Biochemist: The target is a MORN repeat variant from Streptomyces: MTSPKRIDIDDPEVDMDGGGNLSYKGEPFTGEVAEYAGDSLISLDEYADGVLHGKSQEWHLNGTLSSAGRAKHGHPVGTWKQWHPNGSIASERVFAAAGRTMLSDRAWDENGNLTREWQRNTD

The starting nanobody is: EVQLVESGGGLVQPGRSLTLSCAASGSTISLKKMGWYRQAPGKQRELVAAIILRSTTYADSVKGRFTISRDNAKNSIYLQMNSLRPEDTALYYCARLIFPNGPLAYWGQGTQVTVSS

Computed backbone of the complex, before any changes:
């Protein structure tokens, strides 16, 4: 194995260009990219050949999940969810399997009340 | 919920400057991949500027006039807008970027910038 399975986004050998292409020691990175706030893990993203590919996760400082979804080849796919710090669902966005196109978007406040709802028209 | 609160918009004359601010509530959101979007009436929303780790990118229409910056101590990002033009009139949104130039999470209602004589 010529590179680590997980790197810290704050490592000085990590670089990311404006298109989101991530390199480690000058090479496109494959593996997990973590971000910490102090000792707390706040983000963990899977990369393949320098692009976001696989799971993408974020956490609130209290340790509960704040965001989760999946990417393929640098684009969101499927259902992306976000949660309030109290653990209740904050939003749910659905993306097309072919990428980039958002099919629906819903949001809720901390009490579970729907505050936003949109769905792409289908013919 | 992580919240992003935009401020600093207003009505200004062409050629003047404004600074937009975006404060993240709590410290539960990464500021490493952040951006500003804008949407004018009747137009699609467009990415104006992004700051991704140590890199910044800008829409061609604002290069040389707008500057994005990040202040981790204040848990905030900024958009300095110089030499404003009527075509910069729009509702400006701060966003966390998962995918540069792709879909984003929106955390606020935006701040209006109007450039008019």

Structural biologist: Every structure and binding outcome here is computed rather than measured.

Biochemist: How does the variant with K32->Y and I98->M bind compared with the start?

Structural biologist: It is predicted to bind far more weakly. Originally, binder K32 forms salt bridges with target D10 and E35, while binder I98 rests against target W80. Tyrosine cannot keep those charge pairs, but the variant has no reliable placement, and neither replacement is tested alone.

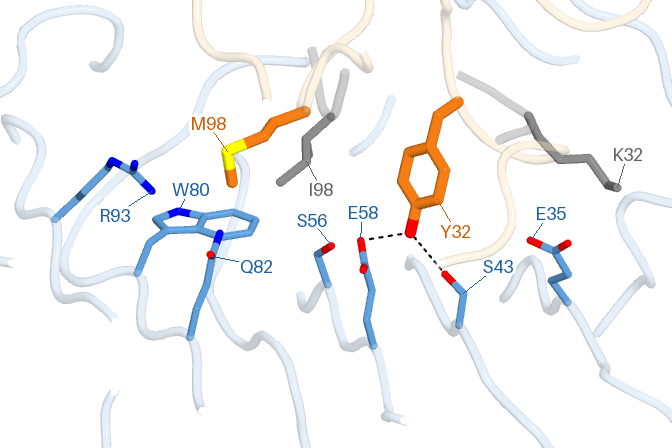
K32->Y and I98->M near target E35, E58 and W80, with old side chains gray, new ones orange and target residues blue. Dashes in these pictures mark polar contacts in a single prediction; the description keeps to bonds found in a majority of the models.

Biochemist: So if I introduce R96->E, I98->S and P100->T, does binding go down?

Structural biologist: Yes, predicted binding drops sharply, leaving no trustworthy pose. Binder R96 normally pairs with target E58, which glutamate would probably repel. The other replacements put polar groups where the binder meets target W80, G19 and G20.

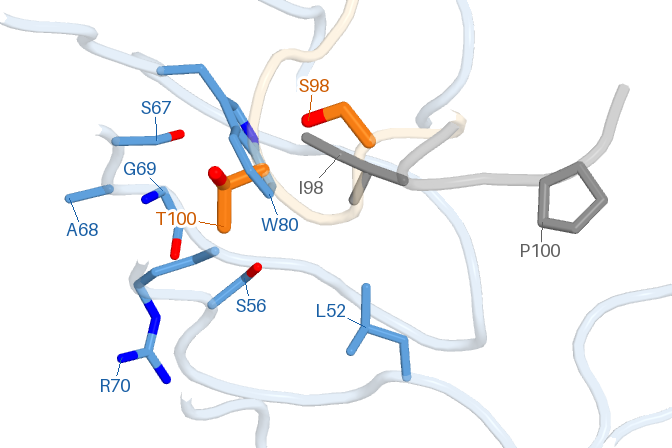
P100->T and I98->S laid onto the earlier pose, near target L52, S67 and W80.

Biochemist: What happens with K33->R, I52->R and R96->Y?

Structural biologist: Predicted binding stays about level, so the start remains the incumbent. Binder Y96 trades the salt bridge to target E58 for a hydrogen bond, while binder R33 pairs with both target D45 and E58, perhaps compensating. Binder R52 still lies against target M16 and G18.

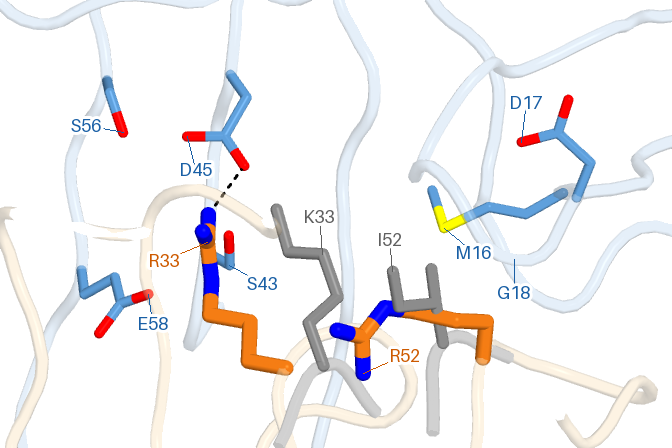
K33->R and I52->R with target M16, G18, D45 and E58.

Biochemist: Do T28->S and K32->R do anything at all?

Structural biologist: Not really, they are neutral in the prediction. Binder R32 keeps the bridges to target D10 and E35 and adds a hydrogen bond to the target's Y36 backbone. Binder position 28 switches from target H60 to L61.

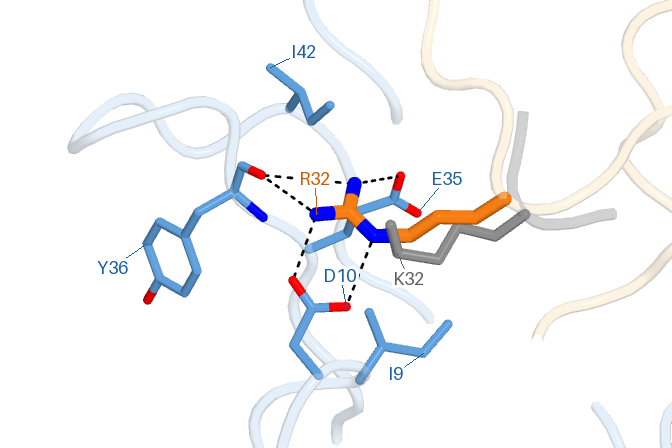
K32->R with target D10, E35 and Y36.

Biochemist: Evaluate I98->A with L104->V: better, worse or equivalent?

Structural biologist: A worse binder, as modelled. Binder A98 only grazes target W80, and binder F99 loses target A71. Binder position 104 just brushes target R93 either way, so the likelier cause is lost hydrophobic bulk at 98.

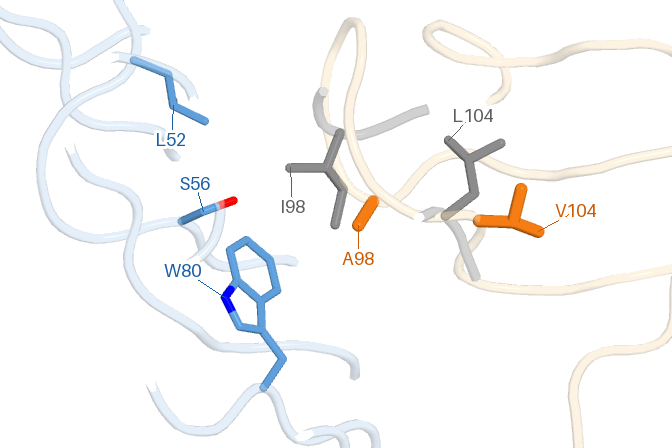
L104->V and I98->A with target L52, S56 and W80.

Biochemist: How does the variant with K32->Y, I52->S and R54->V compare with the incumbent?

Structural biologist: It is expected to bind much more weakly, and cannot be placed with confidence. It removes the charges that pair with target D10, E35 and D15, plus the isoleucine against target M16. Any of these losses could contribute.

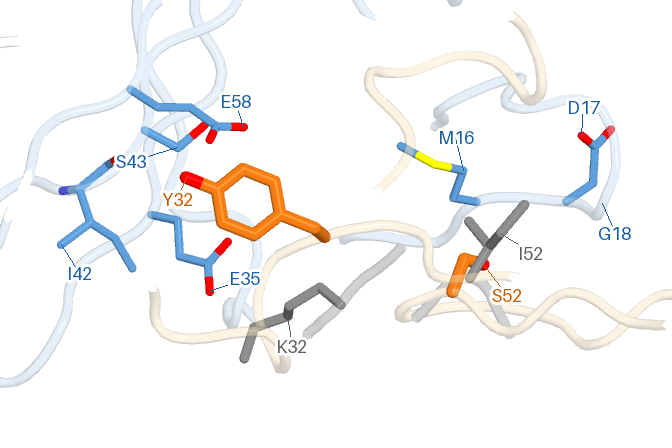
K32->Y and I52->S laid onto the earlier pose, near target M16, G18 and E35.

Biochemist: If I introduce I52->H and P103->Q, does binding go down?

Structural biologist: Yes, computed binding drops. Binder H52 keeps target M16 but loses G18, and binder Q103 keeps target P76 but loses F95. The pose also shifts, breaking the links from binder S30 to target E35 and from binder K32 to target D10.

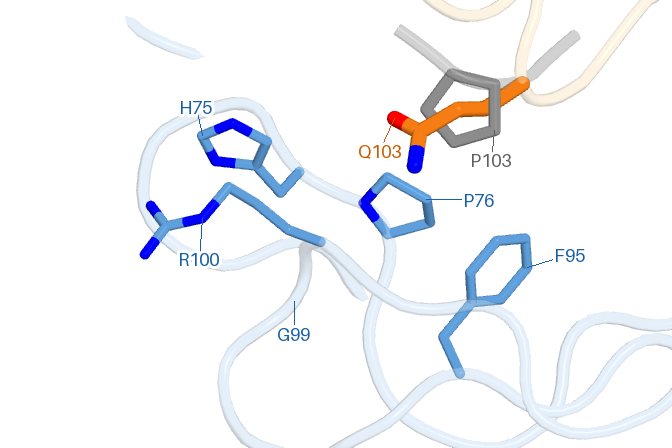
P103->Q with target P76 and F95.

Biochemist: What happens when the binder carries L53->W and F99->H?

Structural biologist: Binding is predicted to deteriorate. Binder F99 nestles among target L52, A71, G74, H75, P76 and W80. The smaller, more polar histidine hydrogen-bonds to the G74 backbone but gives up A71, H75 and W80, probably a poor exchange. Binder W53 keeps leucine's partners, although neighboring R54 loses its hydrogen bond to target V14.

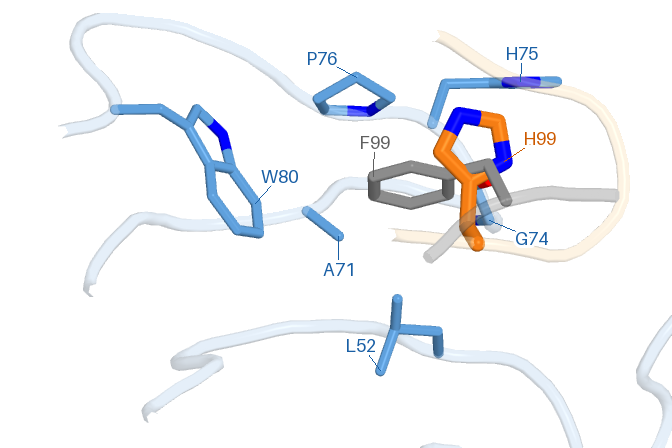
F99->H with target L52, A71, G74, H75, P76 and W80.

Biochemist: Do I29->K, K32->R and N101->D do anything to binding?

Structural biologist: Not really, the prediction is about unchanged. Binder K29 gains a salt bridge to target E58, binder D101 gains one to target R100, and binder R32 keeps its own. New charge pairs may barely repay the cost of shedding water.

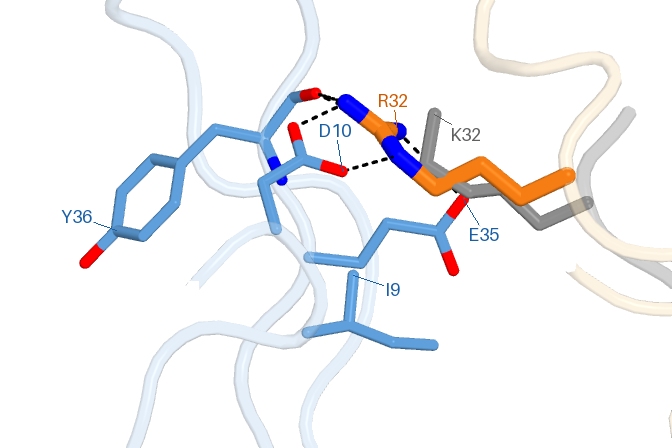
K32->R with target I9, D10, E35 and Y36.

Biochemist: Evaluate K32->Y, K33->M and N101->D: better, worse or equivalent?

Structural biologist: Far worse by prediction, with no dependable pose. The lysines that pair with target D10, E35 and D45 are gone. Every variant carrying Y32 fares this badly, suggesting that the binder needs a positive charge there, though other replacements always accompany it.

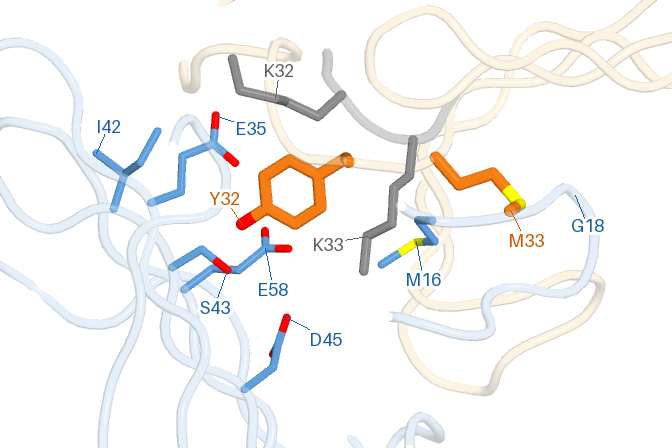
K32->Y and K33->M laid onto the earlier pose, near target E35, D45 and E58.

Biochemist: Describe how the variant with K32->R and M34->I binds.

Structural biologist: It is modelled to bind much as the incumbent does. Arginine again preserves the bridges to target D10 and E35, and binder position 34 makes no consistent contact before or after.

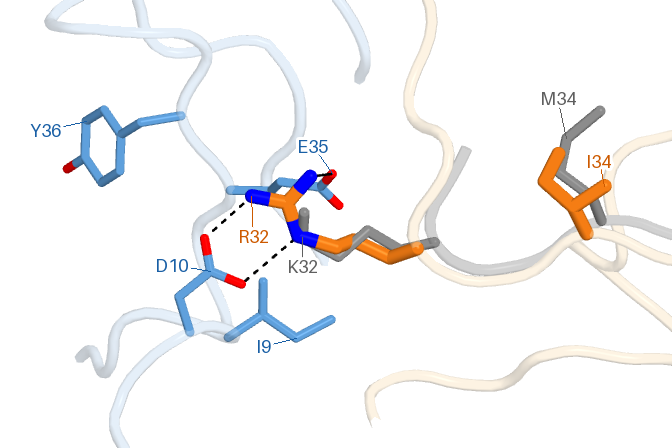
K32->R and M34->I with target D10 and E35.

Biochemist: So if I introduce I29->V, P100->V and N101->D, does binding go down?

Structural biologist: No, predicted binding goes up, and this becomes the incumbent. Binder V100 touches target G19, where proline touches G19 and G20. Binder V29 and D101, at previously unengaged positions, only skim target I42 and H75, respectively. These contacts don't explain the gain.

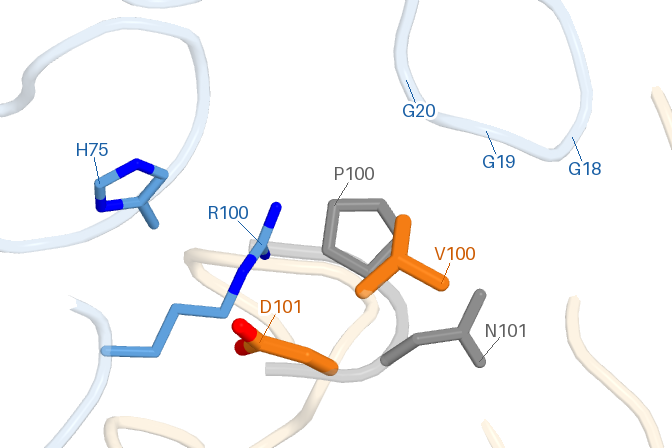
P100->V and N101->D with target G19, G20 and H75.

Biochemist: What happens on adding S55->L and P103->A?

Structural biologist: Binding is expected to improve, and both are carried forward. Binder L55 stays against target D17 but loses serine's hydrogen bond to the target's M16 backbone. Binder position 103 moves from target F95 to P76. Why that trade helps is unclear.

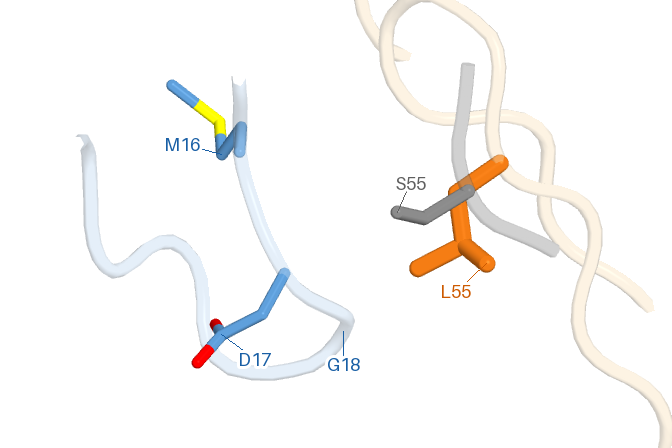
S55->L with target M16, D17 and G18.

Biochemist: Do V29->L and L55->T do anything?

Structural biologist: Yes, they strengthen predicted binding, giving a new incumbent. Binder T55 regains the hydrogen bond to target M16 while staying against D17, plausibly because threonine offers both a hydroxyl and a methyl. Binder position 29 loses the contacts it has by now with target I42 and L61. Neither replacement can take sole credit.

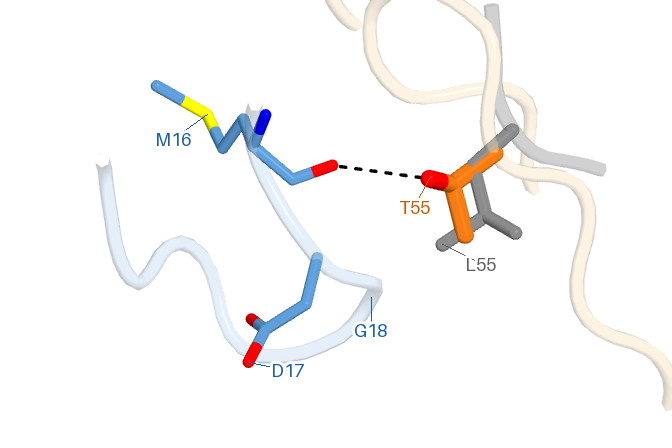
L55->T with target M16, D17 and G18.

Biochemist: Evaluate T28->I, K32->R and T55->S: better, worse or equivalent?

Structural biologist: Equivalent as computed, so the incumbent stays. Binder R32 adds the hydrogen bond to target Y36, and binder S55 keeps the one to target M16 but leaves D17. Binder positions 27 and 28 lose their hold on target W59, H60 and L61, while binder L29 picks up target I42 and L61. Gains and losses may cancel.

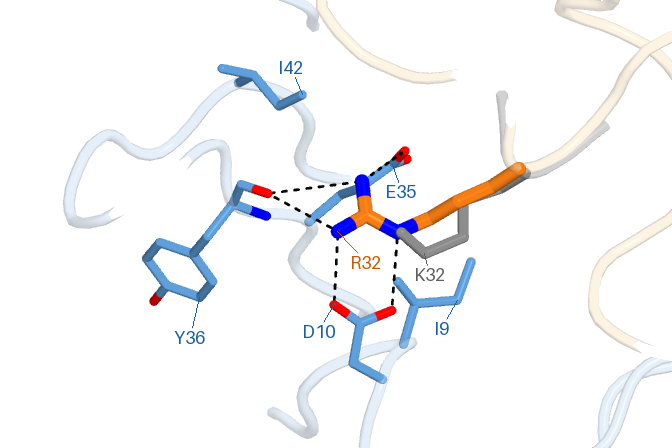
K32->R with target D10, E35, Y36 and I42.

Biochemist: How does the variant with I52->T and F99->Y compare with the incumbent?

Structural biologist: It is predicted to bind far more weakly, which the contacts hardly explain. Binder Y99 keeps all of phenylalanine's partners, and binder T52 adds a hydrogen bond to the target's D17 backbone, though binder S27 loses its backbone bond to target L61. Burying tyrosine's hydroxyl might be costly, as might shrinking position 52.

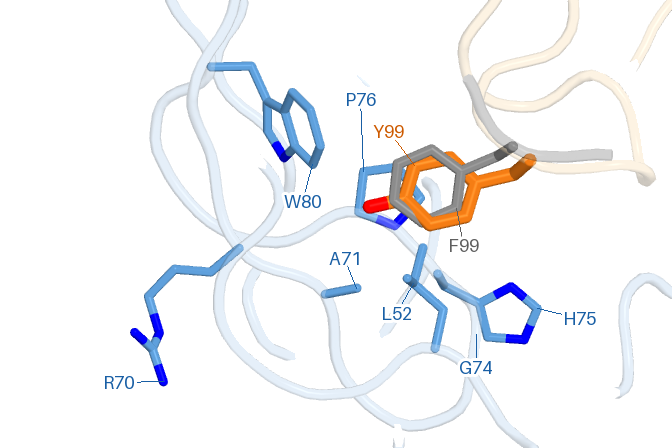
F99->Y with target L52, A71, P76 and W80.

Biochemist: Which design is best overall?

Structural biologist: The one carrying I29->L, S55->T, P100->V, N101->D and P103->A, predicted to bind far better than the start: EVQLVESGGGLVQPGRSLTLSCAASGSTLSLKKMGWYRQAPGKQRELVAAIILRTTTYADSVKGRFTISRDNAKNSIYLQMNSLRPEDTALYYCARLIFVDGALAYWGQGTQVTVSS

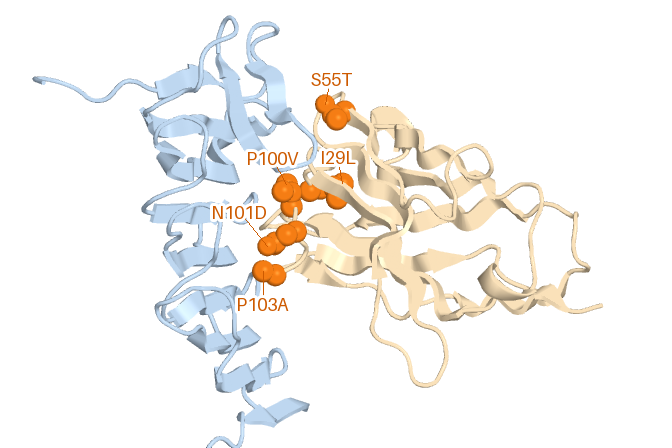
The final complex, with the target pale blue, the binder pale orange and side chains that differ from the start as orange spheres.

Biochemist: What does this target want from a binder?

Structural biologist: The predictions favor positive charges facing its acidic residues: lysine or arginine at binder 32 for target D10 and E35, with binder R54 and R96 for target D15 and E58. They also favor hydrophobic packing: binder I52 and L53 around target M16, binder I98 on target W80, and binder F99 among target L52, P76 and W80. Threonine at binder 55 suits the target's M16 backbone, although that hydrogen bond appears dispensable.

They disfavor variants that strip or reverse those charges, shrink binder 98, or put a more polar ring at binder 99, and extra salt bridges bring no assured gain. Since replacements always come in groups, each positional preference remains an inference.